# Nanobody mutations at the interface with a bacterial UspA domain-containing protein

The target was a bacterial UspA domain-containing protein.

Target sequence: MKILVGYDGSKVAEEAVKLAQKHGHAFKAEIYILTSLMQSPTLKKEDIDKAESKLEKLRTAFKIDDIPCETQASVNFQSPGEHLVYYAKDNNIDEIIIGVRRRSKVGKMVFGSTAQYVILEAPCPVLAVK

Starting nanobody, numbered sequentially rather than by an antibody scheme: QVQLQESGGGLVQPGGSLRLSCSASGSTFGVTIMGWYRQALGKQRELVANIDINGNTLYIDSVKGRFTISRDNAKNMVYLQMNSLKPEDTAVYFCNAIYQNLRPRSKIEDYWGQGTQVTVSS

A model of the two together, with the target as the first chain:
């Protein structure tokens, strides 16, 4: 079983990682953690370094728990959601776990653009974590 | 591991044109994004334009329609055609390359050239 986690360093992304750890144990799954950095005028070297450092800490934590884990950071012109879906197709991912946040008080269902795209376009089941 | 060499900077009058060139050498297989940043005196370095290996481009708003980025993958070259130059385009222009090795473990490195001065004055 292959589980993909979308990770942007947010609190909800940390909750998604915790769920992936539980599923890694329960299903003896292989864990894939992806940070997609969208190319933009404001993207800095520091943002890249922080992403890689956080992913290395996660890889180490999963290795200590004896759970197979691969991590990837990449800089892309495509959106994080598009990248997650593309990665899931290319790697035969069985389950995607993503963190979701409530946006504003406007009274409608509020997913970020990444979560909305992944839920609608993923080739496999998607678990959304609050 | 990747070395970048800029050329084409200089002094030009407002409304004029310049073409910047950047060659990449060394371990260039993993270079997926190349582009140009600029730094004006007393300001932070800012992106001007980027291009990936597939030809997708990104420009900042202040240069759209005036600057064109292009890439020759066979020669590991990136070019910036700068038309309708304005005094506010005066800066040191730096070539940038983003190296991404995605396997067996992802690694992102960025590389910078020495910079080339572009001066737009009457």
């Amino acid at each position: 079983m292959k589980i993909l986690v979308g990770y942007d360093g947010s609190k909800v992304a940390e909750e998604a990682v915790k769920l992936a750890q539980k599923h890694g144990h329960a299903f003896k799954a292989e864990i894939y953690i992806l940070t997609s950095l969208m190319q933009s005028p404001t993207l800095k070297k520091e943002d890249i370094d922080k992403a890689e450092s956080k992913l290395e800490k996660l890889r180490t934590a999963f290795k200590i728990d004896d759970i197979p884990c691969e991590t990837q950071a990449s800089v892309n012109f495509q959106s994080p959601g598009e990248h997650l879906v593309y990665y899931a197709k290319d790697n035969n991912i069985d389950e995607i776990i993503i963190g979701v946040r409530r946006r504003s008080k406007v009274g409608k269902m509020v997913f970020g653009s990444t979560a909305q795209y992944v839920i609608l376009e993923a080739p496999c089941p998607v678990l959304a974590v609050k | 591991q990747v070395q970048l060499q800029e050329s084409g900077g200089g002094l030009v009058q407002p409304g004029g044109s310049l073409r910047l060139s950047c060659s990449a050498s060394g371990s260039t297989f993993g270079v997926t994004i190349m582009g140009w940043y600029r730094q004006a005196l007393g300001k932070q370095r800012e992106l001007v334009a980027n291009i990936d290996i597939n030809g997708n481009t990104l420009y900042i708003d202040s240069v759209k329609g005036r600057f064109t980025i292009s890439r020759d993958n066979a020669k590991n070259m990136v070019y910036l055609q700068m038309n309708s130059l304005k005094p506010e385009d005066t800066a040191v222009y730096f070539c940038n390359a983003i190296y991404q090795n995605l396997r067996p473990r992802s690694k992102i490195e960025d590389y910078w050239g020495q910079g080339t001065q572009v001066t737009v004055s009457s």

All structures and binding outcomes described here were computed, not measured.

## CDR3 and the neighbouring loops

Mutant 1 carried Leu102Gln/Ile108Asn in CDR3. Leu102 had rested on target Gln72, while Ile108 had contacted target Ile48, Glu52, Ala73 and Ser74, its backbone hydrogen-bonded to Glu52. Modelling suggested that the pair hindered recognition of the target. No reliable pose emerged, but losing hydrophobic packing was a plausible cause. The starting design remained the template, the best design so far and the basis for the next mutant.

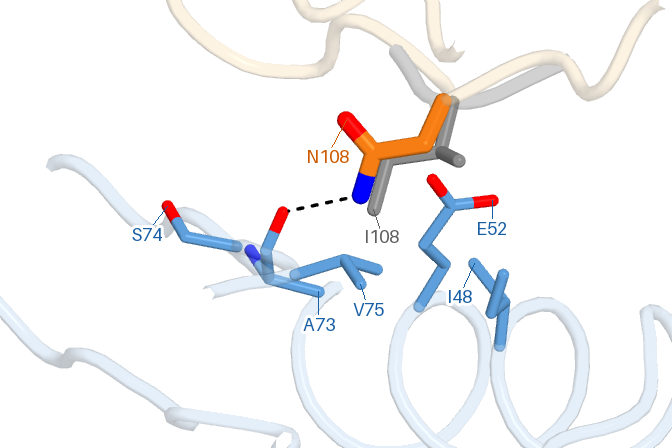
Ile108Asn near target Ile48, Glu52, Ala73 and Ser74, with the old side chain gray, the new one orange and target residues blue. Each close-up shows one of several predicted models, with close polar atoms joined by dashes; a bond that most other predictions lack is treated as absent in the text.

Mutant 2, Ile33Phe/Leu58Phe, enlarged a CDR1 residue lying on target Val75 and Phe77 and a CDR2 residue lying on target Gln39, Ser40 and Pro41. For binding, the pair was predicted to be strongly detrimental. The binder could not be placed with confidence, so crowding by the rings remained a conjecture.

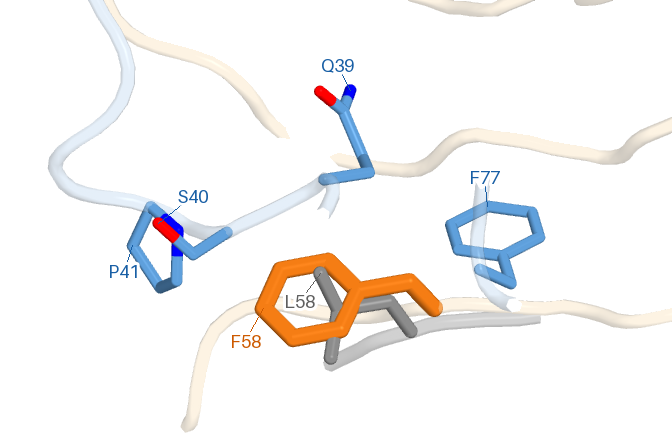
Leu58Phe beside target Gln39, Ser40, Pro41 and Phe77.

Mutant 3 was Asn50Ser/Arg105Met. In CDR2, Asn50 had only grazed target Gln39 and Phe77. In CDR3, Arg105 had formed a salt bridge with target Glu56 but lain against the like-charged target Arg59. The mutant was predicted to far outperform the template, and replaced it. Ser50 hydrogen-bonded to target Gln39, Met105 merely brushed target Glu70 and Thr71, and binder Ser106 lost contacts with target Gln72 and Ala73. The new hydrogen bond, relief of charge repulsion, or both could have explained the gain.

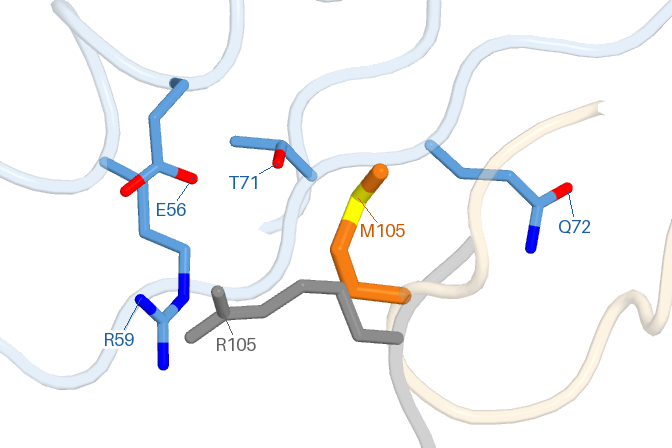
Arg105Met with target Glu56, Arg59, Thr71 and Gln72.

Mutant 4 introduced Asn101Thr/Asp110Phe into CDR3. Asn101 had no lasting target contact, and Asp110, originally salt-bridged to target Lys45, hardly reached it in this template. Predicted binding improved, and the mutant became the template. Phe110 settled against target Lys45 and Ile48, Thr101 stayed unengaged, and binder Arg103 gained a hydrogen bond to target Asn91. The ring probably suited the nonpolar surface formed by the isoleucine and the lysine's aliphatic stem, although neither mutation was tested alone.

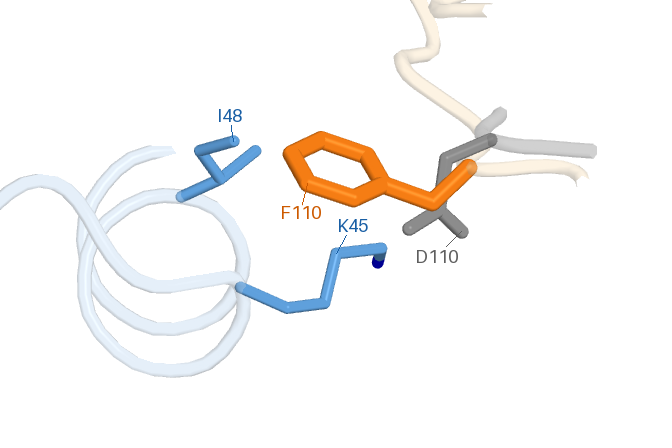
Asp110Phe with target Lys45 and Ile48.

## CDR1 and the middle and base of CDR3

Mutant 5, Ile33Leu/Phe110Tyr, made conservative changes where Ile33 met target Val75 and Phe77 and Phe110 met target Lys45 and Ile48. The pair lowered computed affinity. Both new residues kept those partners, and Leu33 also reached target Gln39. Despite some gains elsewhere, binder Gln100 lost its packing and hydrogen bond with target Val75, and binder Leu102 left target Gln72, suggesting a poorer fit along that strand.

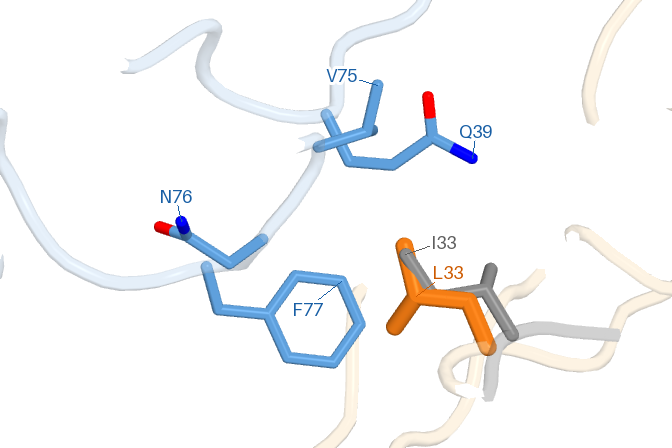
Ile33Leu with target Gln39, Val75, Asn76 and Phe77.

Mutant 6, Ile33Val/Ser50Gly/Arg103Ser, shortened a side chain in each CDR. Ile33 had covered target Val75 and Phe77, while Ser50 and Arg103 had hydrogen-bonded to target Gln39 and Asn91, respectively. Relative to the template, the set was expected to be highly detrimental to binding. No dependable pose was found; the smaller residues may have given up too much packing and hydrogen bonding.

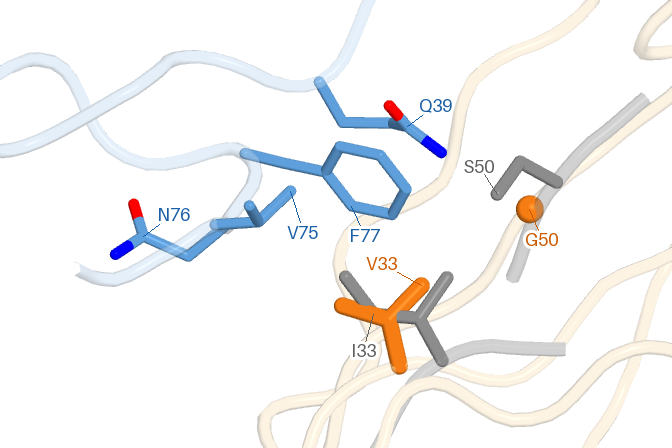
Ile33Val/Ser50Gly with target Gln39, Val75 and Phe77.

Mutant 7 carried Leu102Ser/Pro104Tyr/Met105Arg in CDR3. Leu102 had touched target Gln72, whereas Pro104 and Met105 had no persistent partners. Modelling suggested enhanced recognition, and this mutant became the template. Tyr104 lay against target Tyr32, Glu70, Gln72 and Tyr87, hydrogen-bonding to Tyr87. The Ser102 backbone hydrogen-bonded to target Gln72, and the Arg105 backbone to that of target Thr71. Arg105 again lay against target Arg59 but now formed its salt bridge with target Glu70. These additions plausibly outweighed losses such as the bond from binder Arg103 to target Asn91, and suggested that arginine's value at position 105 depended on the surrounding loop.

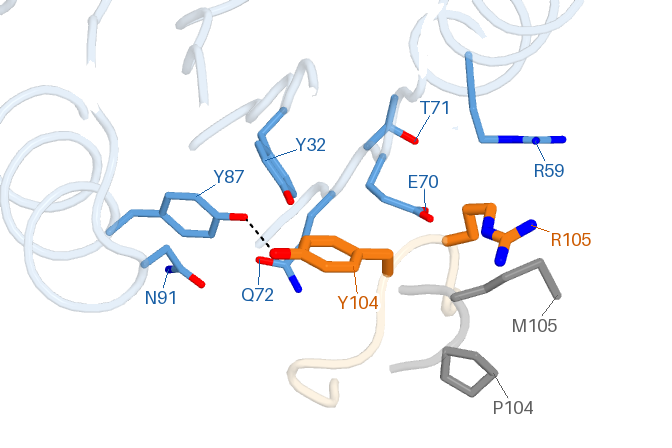
Pro104Tyr/Met105Arg with target Tyr32, Arg59, Glu70, Thr71, Gln72 and Tyr87, the old binder superimposed on the new pose.

## CDR2 and the flanks of CDR3

Mutant 8 was Ser50Leu/Thr57Ser/Phe110Asp. Ser50 had hydrogen-bonded to target Gln39, Thr57 in CDR2 had skimmed target Phe77, and Phe110 had covered target Lys45 and Ile48. For binding, the combination was predicted to be severely detrimental. The pose was uncertain, but leucine's inability to make serine's hydrogen bond and the loss of the aromatic ring were both possible causes.

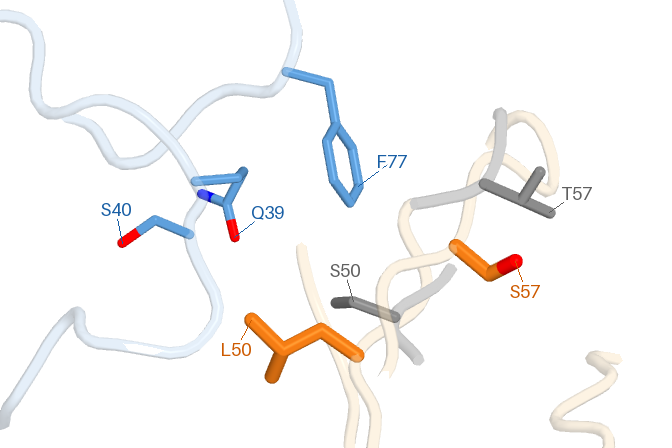
Ser50Leu/Thr57Ser with target Gln39, Ser40 and Phe77.

Mutant 9 was Asn56Phe/Leu58Tyr/Ser106Ala. In CDR2, Asn56 and Leu58 had both contacted target Phe77, with Leu58 also on target Gln39 and Ser40; Ser106 in CDR3 had grazed target Glu52. The mutant underperformed the template in the predictions. Phe56 and Ala106 kept their predecessors' contacts, but Tyr58 lay on target Pro41 instead, and binder Ser50 lost its packing against target Gln39. The tyrosine may have been too bulky to fit beside this target loop.

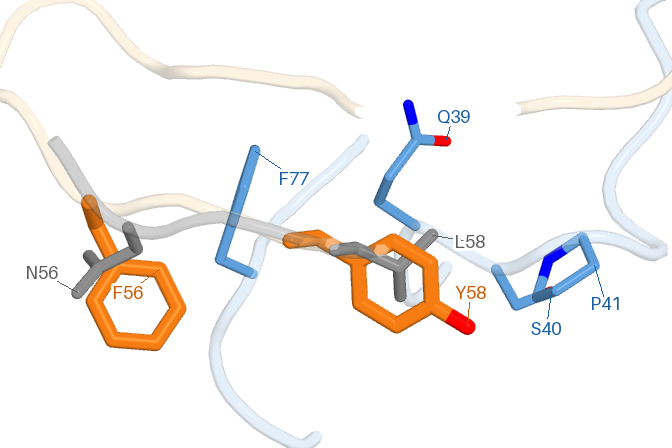
Asn56Phe/Leu58Tyr with target Gln39, Ser40, Pro41 and Phe77.

Mutant 10, Ser50Asn/Tyr99Arg/Phe110Asp, restored the starting residues where Ser50 met target Gln39 and Phe110 met target Lys45 and Ile48, and replaced the unengaged Tyr99 of CDR3. Predicted binding was sharply reduced. Asn50 contacted target Phe77 rather than Gln39, Asp110 formed a salt bridge with target Lys45, and Arg99 found no stable partner. Binder Tyr104 also lost its hydrogen bond to target Tyr87. The salt bridge apparently could not compensate for the combined losses.

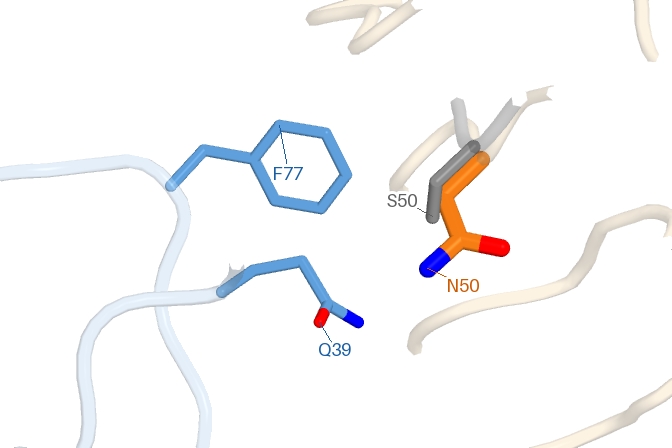
Ser50Asn with target Gln39 and Phe77.

Mutant 11 carried Ile51Met/Lys107Glu. Ile51 in CDR2 had marginal contact with target Phe77, and Lys107 in CDR3 had rested on target Glu52. The pair lowered predicted affinity. Met51 stayed peripheral, Glu107 scarcely reached Glu52, and hydrogen bonds from binder Tyr104 and Ile108 to target Tyr87 and Lys45 disappeared. Repulsion between the glutamates may have shifted CDR3.

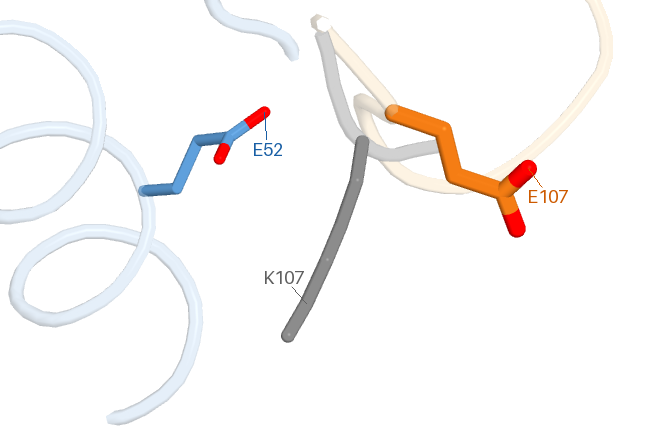
Lys107Glu with target Glu52.

Mutant 12 was Asp52Tyr/Gln100Ile. Binder Asp52 in CDR2 had lain against target Phe77, and Gln100 in CDR3 had hydrogen-bonded to the backbone of target Val75. Relative to the template, the pair was expected to be very detrimental to binding. No trustworthy pose resulted. Isoleucine's side chain cannot form that bond, and tyrosine might have crowded Phe77.

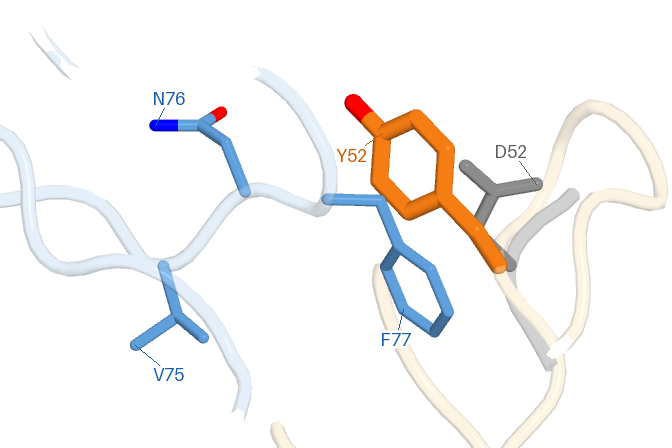
Asp52Tyr with target Val75, Asn76 and Phe77, the mutant superimposed on the template's pose.

## Around target Gln39 and the Glu70–Phe77 segment

Mutant 13, Ile33Arg/Ser102Asn, replaced the isoleucine on target Val75 and Phe77 and the serine whose backbone bonded to target Gln72. Modelling suggested that the pair greatly hindered recognition. The complex was poorly defined, though a charge placed against hydrophobic residues was a likely liability.

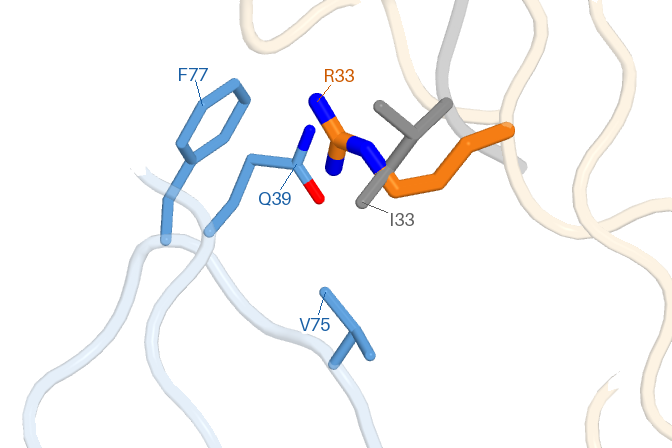
Ile33Arg with target Gln39, Val75 and Phe77.

Mutant 14, Ser50Trp/Leu58Thr, altered neighbours of target Gln39: Ser50 had hydrogen-bonded to it, and Leu58 had spanned it and target Ser40 and Phe77. For binding, the pair was computed to be strongly detrimental. Trp50 touched Gln39 without a hydrogen bond. Thr58 bonded to Gln39 and contacted target Ser40 and Pro41 but left Phe77, while binder Ile60 left Pro41. Lost nonpolar packing may have mattered, but the contacts did not readily explain so large a decline.

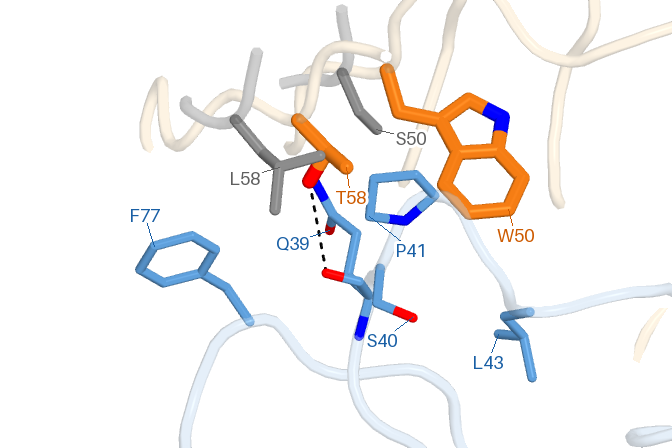
Ser50Trp/Leu58Thr with target Gln39, Ser40, Pro41 and Phe77.

Mutant 15 was Gln100Leu/Arg105Trp. Gln100 had bonded to the target Val75 backbone, and Arg105 had engaged target Arg59, Glu70 and Thr71. The mutant was predicted to fall far short of the template. Leu100 only brushed target Gln72 and Ala73, Trp105 retained just Arg59, and binder Ser50 and Ser102 lost their hydrogen bonds. Polar links along the target strand probably helped position the whole binder.

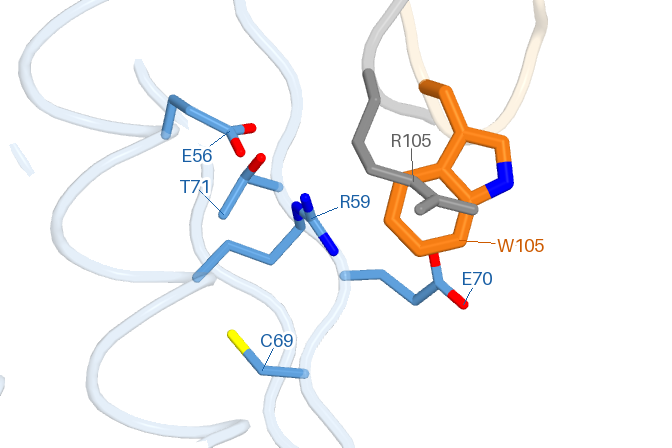
Arg105Trp with target Glu56, Arg59, Glu70 and Thr71.

Mutant 16 combined Ile33Leu/Leu58Tyr. Both original residues had touched target Phe77, with Ile33 also on target Val75 and Leu58 on target Gln39 and Ser40. Computed binding was greatly reduced. Leu33 kept the same partners, but Tyr58 retained only Phe77, and binder Ser50, Ser102 and Tyr104 lost contacts with target Gln39, Gln72 and Tyr32, respectively. Altered shapes around Phe77 may have disturbed the fit farther away.

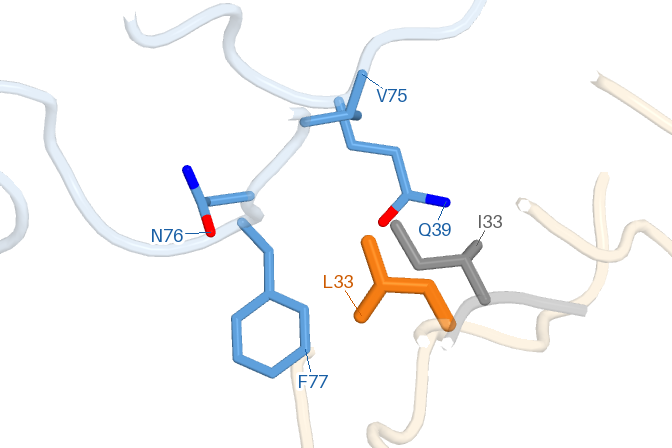
Ile33Leu with target Gln39, Val75, Asn76 and Phe77.

Mutant 17 carried Asn56Met/Thr57Asn, where Asn56 had rested on target Phe77 and Thr57 had skimmed it. The pair left predicted affinity about unchanged, and the template was retained. The new residues made the same contacts, while binder Ser50 gained target Phe77 and binder Leu58 lost target Ser40. These positions appeared to tolerate some variation.

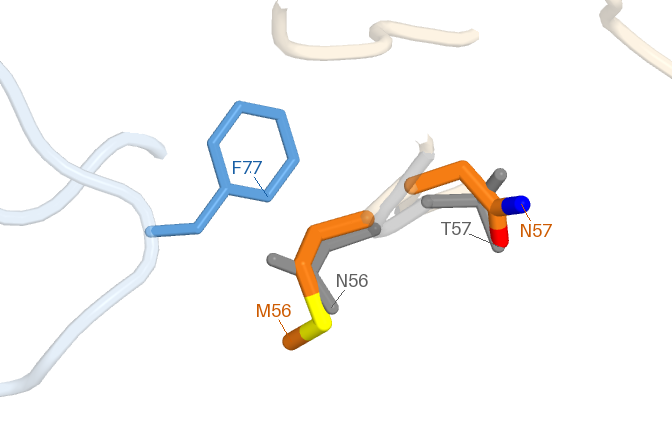
Asn56Met/Thr57Asn with target Phe77.

Mutant 18, Ile33Phe/Ser50Lys, enlarged the residue on target Val75 and Phe77 and the one hydrogen-bonded to target Gln39. Relative to the template, the pair was expected to be detrimental to binding. Phe33 additionally reached target Gln39 and Asn76, whereas Lys50 touched Gln39 without bonding to it. Broader contact apparently did not make up for the lost bond or the added bulk.

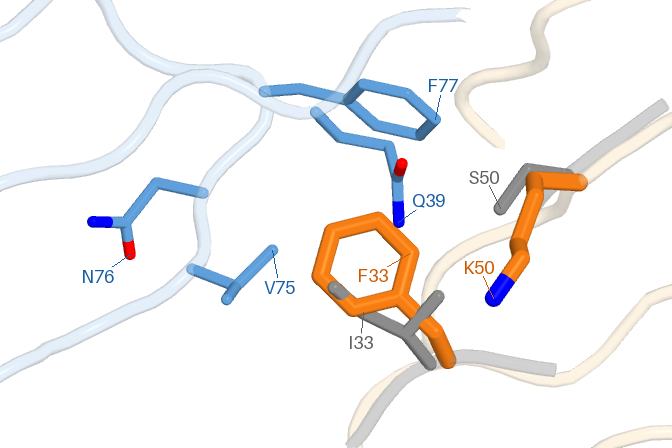
Ile33Phe/Ser50Lys with target Gln39, Val75, Asn76 and Phe77.

## The complete interface

The best design was mutant 7, which had a confidently modelled interface and was predicted to bind far better than the starting nanobody. It carried Asn50Ser/Asn101Thr/Leu102Ser/Pro104Tyr/Asp110Phe, position 105 having returned to arginine.

Final sequence: QVQLQESGGGLVQPGGSLRLSCSASGSTFGVTIMGWYRQALGKQRELVASIDINGNTLYIDSVKGRFTISRDNAKNMVYLQMNSLKPEDTAVYFCNAIYQTSRYRSKIEFYWGQGTQVTVSS

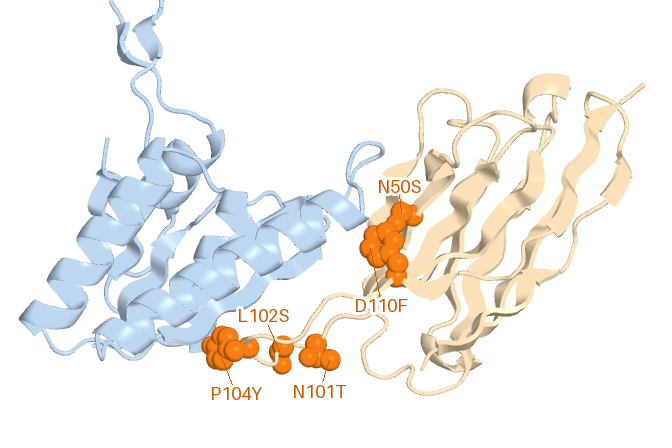
The whole final complex, with the target pale blue, the binder pale orange and side chains that differ from the start as orange spheres.

Because mutations always came in groups, preferences at single positions were inferred. In CDR1 and CDR2, the predictions favored isoleucine at 33 against target Val75 and Phe77, a small hydrogen-bonding serine at 50 against target Gln39, and leucine at 58 between Gln39 and Phe77. Binder Asp52 and Asn56 also bordered Phe77, and framework Leu47 and Ile60 covered target Pro41.

In CDR3, the predictions favored polar links to the target strand: glutamine at 100 to Val75, the backbone at 102 to Gln72, and arginine at 105 to Glu70 and Thr71, alongside tyrosine at 104 against target Tyr32 and Tyr87. Facing the target helix, they favored lysine at 107 by Glu52, isoleucine at 108 on Ile48, and phenylalanine at 110 on Lys45 and Ile48.

The predictions disfavored combinations that replaced Ile33, even conservatively, put glycine or larger residues at 50, or placed aromatic rings at 52 or 58. They likewise disfavored those with aliphatic residues at 100, asparagine at 108, or acidic residues at 107 or 110.